The nanobody covers a surface of the bacterial YcfA-like protein formed by the ends of two helices and the neighbouring loops, where hydrophobic side chains lie among polar and acidic ones. The structures are computed, and every effect on binding comes from a prediction model's assessment of the interface, with nothing measured.

Target: MHRLNKIQKILKTYKLQVVNTKKGKHPFKVKGIILGTTRHHTYPLKVHGKNPEISKSYLNGIIEEFNLPGNAFTT

Starting nanobody: QVQLQESGGGLVQPGGSLRLSCAASGSISNWNRAGWYRQTPGNQRELVATITSLGRTDYADSLKGRFTISRENAENTVYLQMNSLKPEDTAIYYCKYRIVYPGGIVINYWGQGTQVTVSS

This is the structural model for those sequences.
Amino acid sequence: MHRLNKIQKILKTYKLQVVNTKKGKHPFKVKGIILGTTRHHTYPLKVHGKNPEISKSYLNGIIEEFNLPGNAFTT
Amino acid sequence: QVQLQESGGGLVQPGGSLRLSCAASGSISNWNRAGWYRQTPGNQRELVATITSLGRTDYADSLKGRFTISRENAENTVYLQMNSLKPEDTAIYYCKYRIVYPGGIVINYWGQGTQVTVSS
């Protein structure tokens, strides 16, 4: 189980960022280039709070949507 | 640093089956996607099937239902089960792994290829 701060640090190593919006049902989003492509993508995170826990299903979604390695959020 | 070895190709009659194997050596713990491609003389390599590190599969439309991709994580091996083979499936079949390194660096590794010939 990972909190947003840890996830954000990991995503930075793949040149992805987490942004916070104040509108809608998705206050956080993962943004960046889908790895191995030139296409920019945004993936919403339906979580709230300053440093929420990020579910495994969200982590898997990030991996799939941005072409991250399957072990991106493990050791 | 990653080496891929295909096996399981050969000569088979129409309607027959073959199972291709792709064994990976070296570190693939940070792989993202693996797959099978095929090529005939004078043509570009075409997608056959892919499987992601999370198990999602995708197939060329014309091959869906006849070909099945699978992967054995413990053995670093990806398989292609080819059923109901037709002469038009004759090609060199290549295995591919996509490895993602820190910094967003993506490197594709290819095998040497294995010949599949479907003929009477």

Residues are numbered sequentially along each chain, without an antibody numbering scheme. At the start, the binder's CDR1 lies against target N67, L68 and N71, CDR2 against N60, I63, E64 and G70, and CDR3 against T13, Y14, L35, G36 and P69. Each mutant is made from, and compared with, the best design so far, called the template.

## Position 98

The mutation R to E at position 98, in CDR3, is predicted to boost binding. The arginine only grazes target L35 and N67, and the glutamate makes no stable contact. The gains lie further along the loop, where binder V100 reaches L35 and binder G104 forms a backbone hydrogen bond with T13. Removing the long, positive side chain may let CDR3 settle closer. This mutant becomes the template.

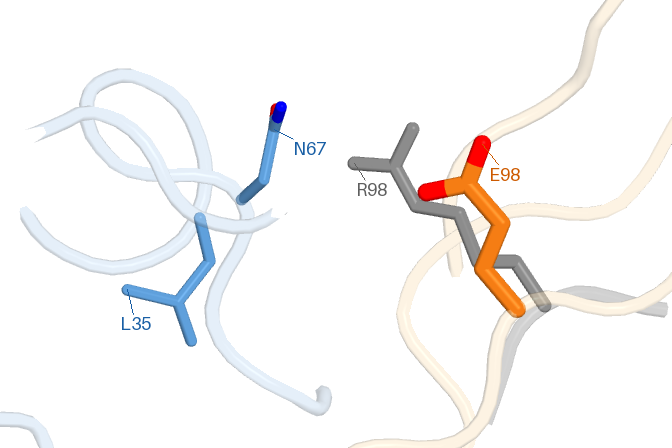
R to E at position 98 near target L35 and N67, with the old side chain in gray, the new one in orange and target residues in blue. Throughout, dashed lines are the polar contacts of just the one model drawn; the discussion ignores those that don't recur across predictions.

## Positions 53 and 103

With S to T at position 53 and G to I at position 103, the mutant underperforms heavily in silico. In the template, S53 of CDR2 hydrogen-bonds to the backbone of target G70, and G103 of CDR3 to that of T13. The mutant cannot be placed reliably on the target. Both new residues are β-branched and could crowd these close approaches, but their effects cannot be separated.

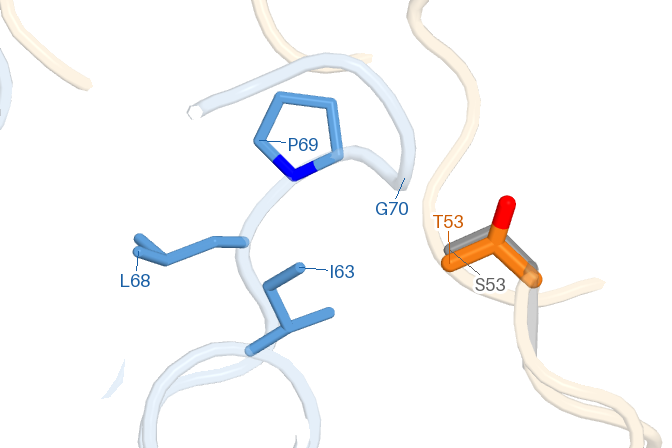
S to T at position 53, with target I63, L68, P69 and G70.

## Position 54

Changing L to F at position 54 is predicted to diminish binding sharply. This CDR2 leucine rests against target N60, I63 and E64, and phenylalanine leaves the complex without a dependable model. Since both side chains are hydrophobic, shape is the likely problem: a rigid ring may not fit the helix surface as leucine does.

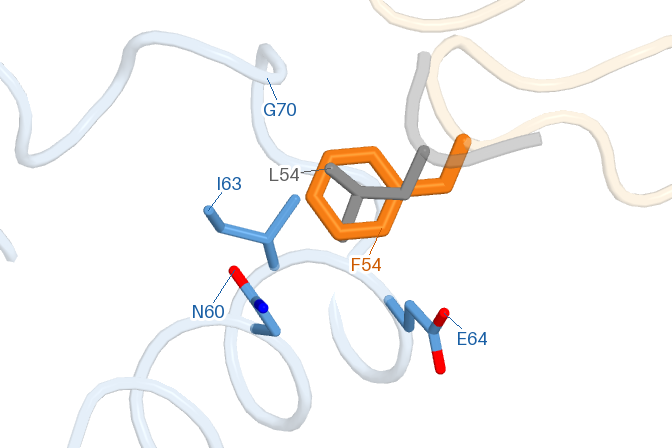
L to F at position 54, with target N60, I63, E64 and G70.

## Positions 32 and 52

Together, N to I at position 32 and T to S at position 52 leave predicted binding essentially unchanged. In CDR1, isoleucine gives up the asparagine's hydrogen bond to the backbone of target N67, but extends its contacts from N67 and L68 to L35 and P69. In CDR2, serine loses the threonine's hydrogen bond to E64, while binder S53 gains a hydrogen bond to the L68 backbone and contact with P69. Gains and losses may cancel, and the template is retained.

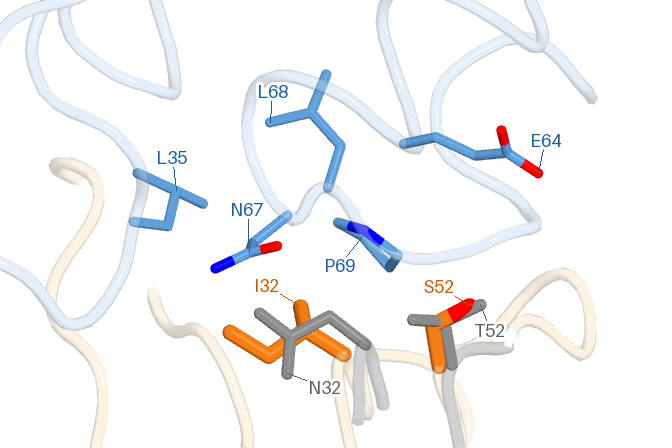
N to I at position 32 and T to S at position 52, with target L35, E64, N67, L68 and P69.

## Positions 54 and 103

A mutant carrying L to R at position 54 and G to D at position 103 is predicted to bind far more weakly. No credible arrangement replaces the leucine's contacts with target N60, I63 and E64 or the glycine's bond to T13. Arginine might seem suited to E64, but it puts a charge beside hydrophobic I63, while aspartate could crowd the T13 backbone. Either may be responsible.

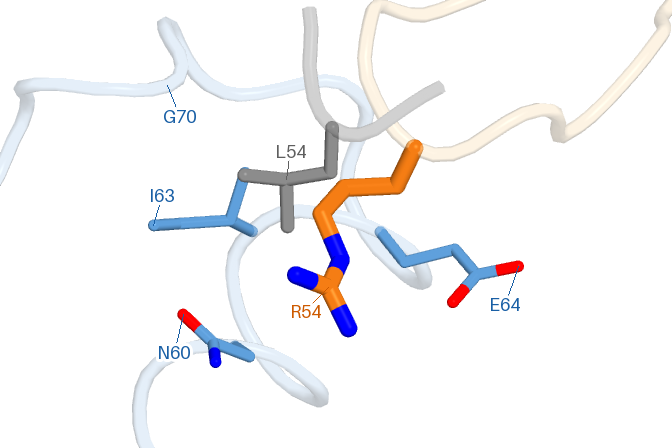
L to R at position 54, with target N60, I63, E64 and G70.

## Positions 29 and 52

Combining S to E at position 29 with T to G at position 52 gives a mutant that outperforms the template by a wide margin in silico. Residue 29, in CDR1, keeps its backbone hydrogen bond to target N71. Glycine forfeits the threonine's bond to E64, yet binder N32 and S53 both gain contact with P69, and S53 bonds to the L68 backbone. Removing the side chain at 52 plausibly lets CDR2 lie closer to this target loop. Both mutations enter the template.

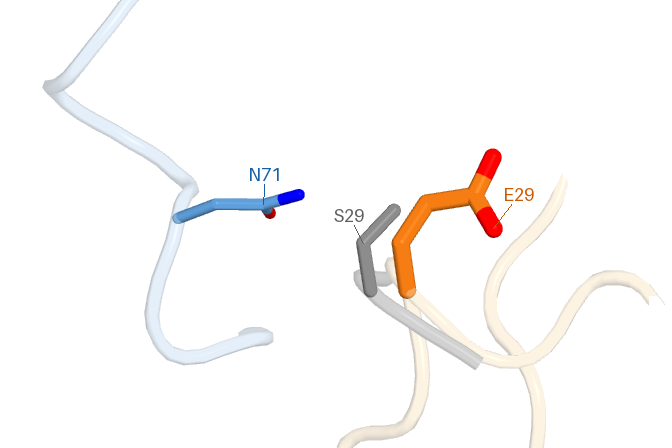
S to E at position 29, with target N71.

## Positions 100 and 104

Predicted binding falls steeply with V to Q at position 100 and G to S at position 104. The valine touches a hydrophobic patch of target Y14, L35 and P69, whereas the more polar glutamine misses P69. Serine still hydrogen-bonds to the T13 backbone and adds contact with K15, but binder G103 loses its own bond to T13, and binder N32 trades packing against N67 for L35. A poorer fit to the patch is a plausible cause, though neither mutation is isolated.

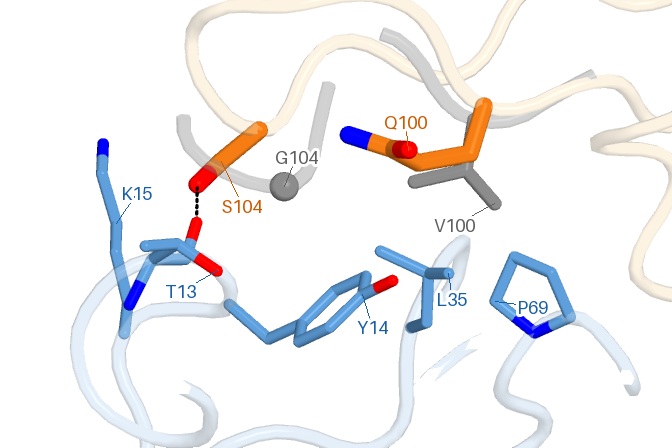
V to Q at position 100 and G to S at position 104, with target T13, Y14, K15, L35 and P69.

## Position 29

Reverting E to S at position 29 makes no appreciable difference in silico. Either residue bonds to target N71 through its backbone, so the side chain appears to matter little. The large gain from the paired mutations at 29 and 52 can therefore be attributed mainly to G52. The template keeps E29.

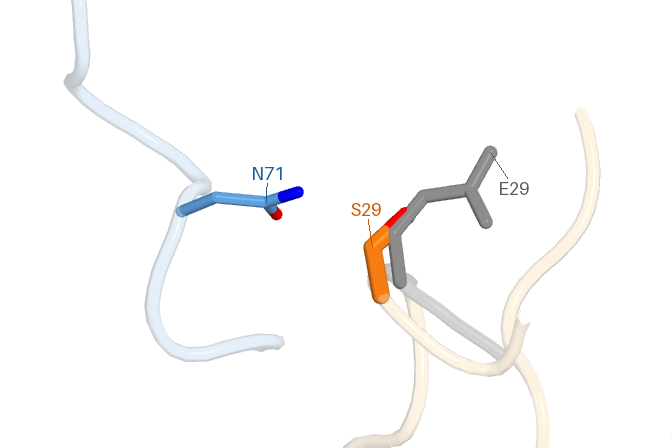
E to S at position 29, with target N71.

## Position 30

The mutant with N to V at position 30 underperforms severely in silico. This CDR1 asparagine hydrogen-bonds to target N71, which a valine side chain cannot do, and the mutant's position on the target becomes uncertain. The result suggests that the polar pairing helps anchor CDR1, although valine could also distort the loop.

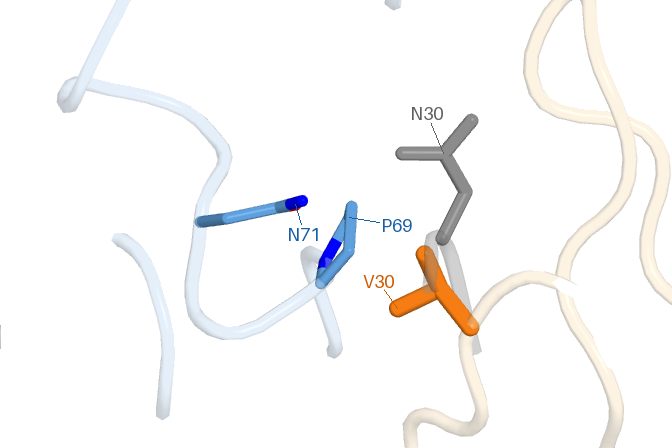
N to V at position 30, with target P69 and N71.

## Position 104

Replacing G with N at position 104 is predicted to diminish binding. Asparagine lies against target Y14 in place of the glycine's backbone bond to T13. Binder V100 loses Y14, G103 loses its bond to T13, and N32 no longer packs against N67. The new side chain seems to reach Y14 at the valine's expense, disturbing the fit of CDR3.

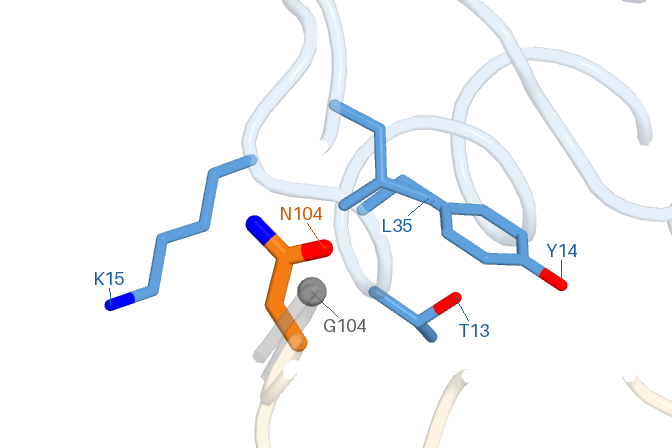
G to N at position 104, with target T13, Y14, K15 and L35.

## Positions 99 and 104

The pairing of I to V at position 99 and G to A at position 104 is predicted to bind more tightly. Neither residue at 99 has a lasting target contact. Alanine nestles against target Y14 and K15, and binder V100 keeps its hold on Y14. The backbone bonds from 103 and 104 to T13 both disappear, so they seem dispensable. A methyl group may be small enough to add packing without displacing V100, but an indirect contribution from V99 remains possible. Both mutations are carried forward.

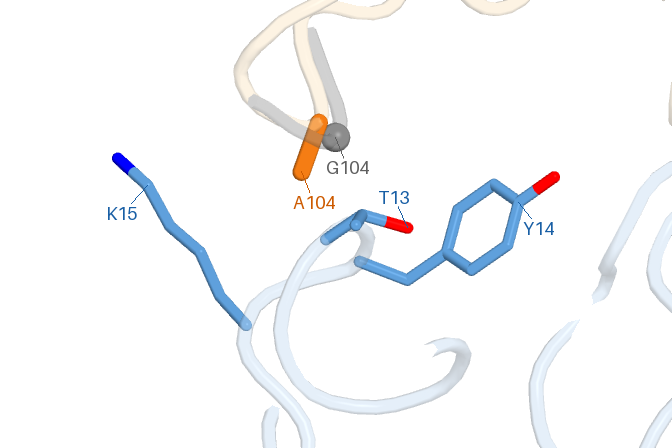
G to A at position 104, with target T13, Y14 and K15.

## Positions 31 and 103

Introducing W to R at position 31 and G to L at position 103 greatly weakens predicted binding. In the template, W31 of CDR1 only brushes target P69 and G70, as G103 does T13 and K15, and the mutant yields no trustworthy complex. Such faint contacts do not explain the loss. Either residue may instead support the shape of its loop.

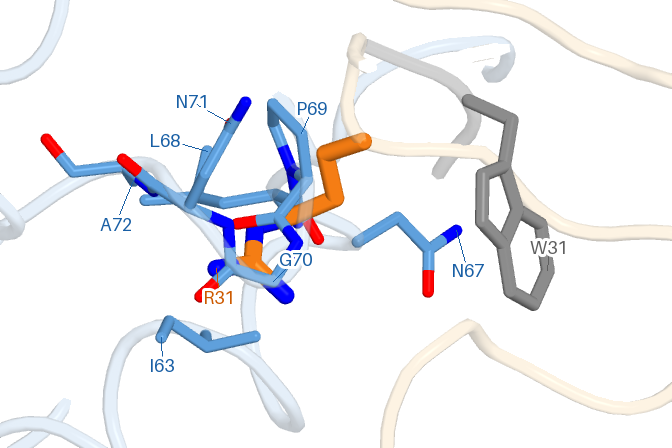
W to R at position 31, laid onto the template's pose, with target I63 and N67 to A72.

## Positions 100 and 101

With V to L at position 100 and Y to R at position 101, the mutant is expected to bind much more weakly. Y101 has no persistent target contact, whereas V100 sits against target Y14, L35 and P69. The mutant has no well-defined placement. Leucine preserves hydrophobicity but is longer, and may overfill the space.

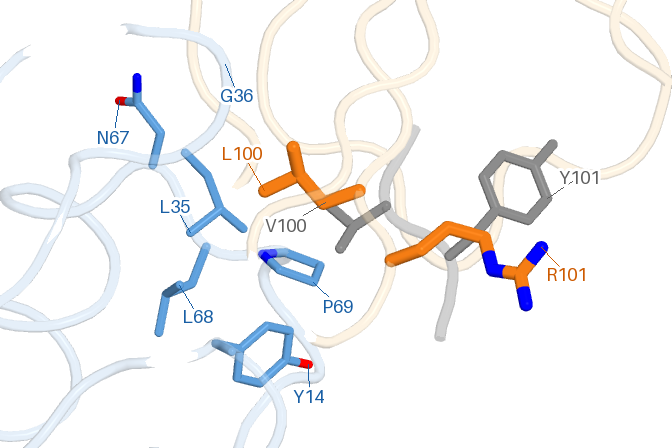
V to L at position 100 and Y to R at position 101, laid onto the template's pose, with target Y14, L35, G36 and N67 to P69.

## Positions 54 and 103, lysine and arginine

The combination of L to K at position 54 and G to R at position 103 underperforms drastically in silico, with no convincing model of the complex. Lysine puts a charge where leucine meets target N60, I63 and E64, and arginine adds bulk and positive charge near target K15. Both are plausible liabilities, and this mutant does not distinguish them.

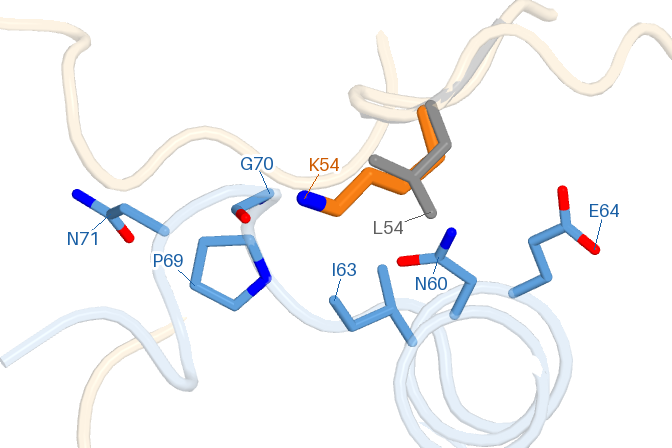
L to K at position 54, laid onto the template's pose, with target N60, I63, E64 and P69 to N71.

## Position 101

On its own, Y to R at position 101 performs on a par with the template in silico and is not adopted. Neither side chain engages the target steadily, and binder N32 and R56 lose packing against N67 and E64 at no evident cost. This points to L100 as the main cause of the loss when the two were combined.

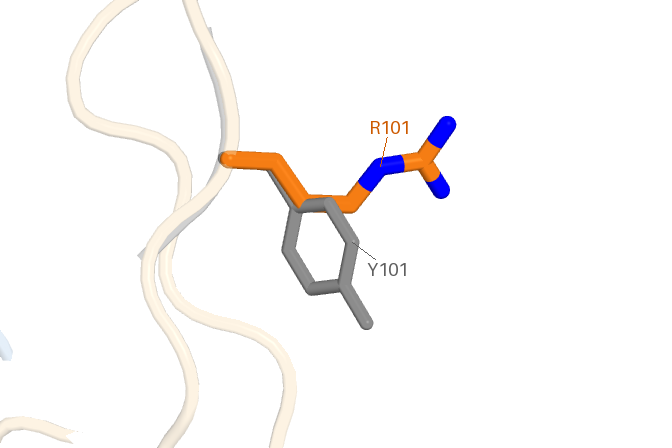
Y to R at position 101, with no target residue close enough to be drawn.

## Positions 53 and 100

Mutating S to T at position 53 and V to M at position 100 is predicted to diminish binding markedly. In the template, S53 bonds to the backbones of target L68 and G70 and touches P69, while V100 contacts Y14, L35 and P69. The mutant cannot be positioned with any certainty. Both mutations add bulk near P69, and either could disrupt the fit.

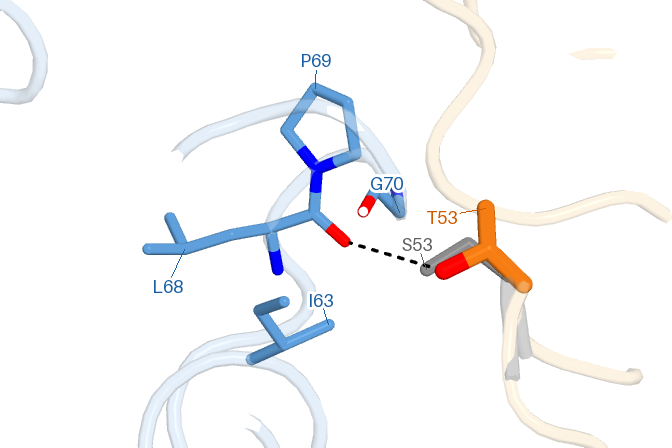
S to T at position 53, with target I63, L68, P69 and G70.

## The resulting design

The best design combines E29, G52, E98, V99 and A104. It far outperforms the starting nanobody in silico, and its interface is predicted with confidence.

Final nanobody: QVQLQESGGGLVQPGGSLRLSCAASGSIENWNRAGWYRQTPGNQRELVATIGSLGRTDYADSLKGRFTISRENAENTVYLQMNSLKPEDTAIYYCKYEVVYPGAIVINYWGQGTQVTVSS

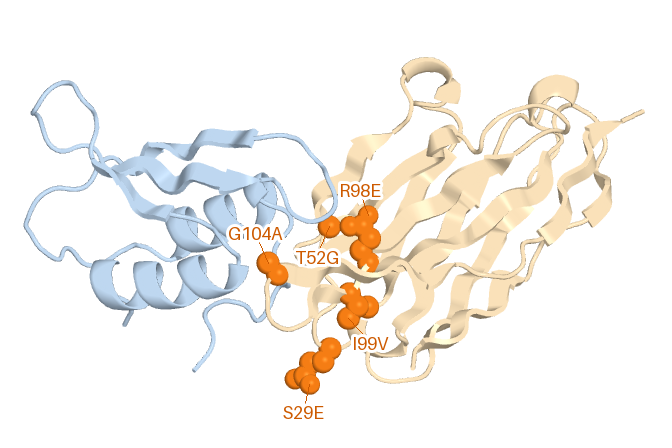
The final complex, with the target in pale blue, the binder in pale orange and side chains that differ from the start as orange spheres.

The predictions favor a close fit to the target loop from N67 to N71. Binder N30 hydrogen-bonds to N71, while N32 and S53 bond to the loop's backbone and flank P69. Small polar residues suit these sites, although isoleucine at 32 is tolerated alongside S52. Glycine is preferred at 52, even at the cost of a hydrogen bond.

On either side, the modelled interface relies on aliphatic side chains of modest size: L54 against target N60, I63 and E64, V100 against Y14, L35 and P69, A104 against Y14 and K15, and V106 against L35 and G36. Binder R56 adds a salt bridge to E65. Glutamate is favored over arginine at 98, and positions 29 and 101 accept the alternatives tried.

The predictions argue against valine at 30, phenylalanine at 54, asparagine at 104 and side chains longer than valine at 100. Threonine at 53, arginine at 31, positive charge at 54 and replacements of G103 are also best avoided, though these appear only in double mutants and their individual costs remain uncertain.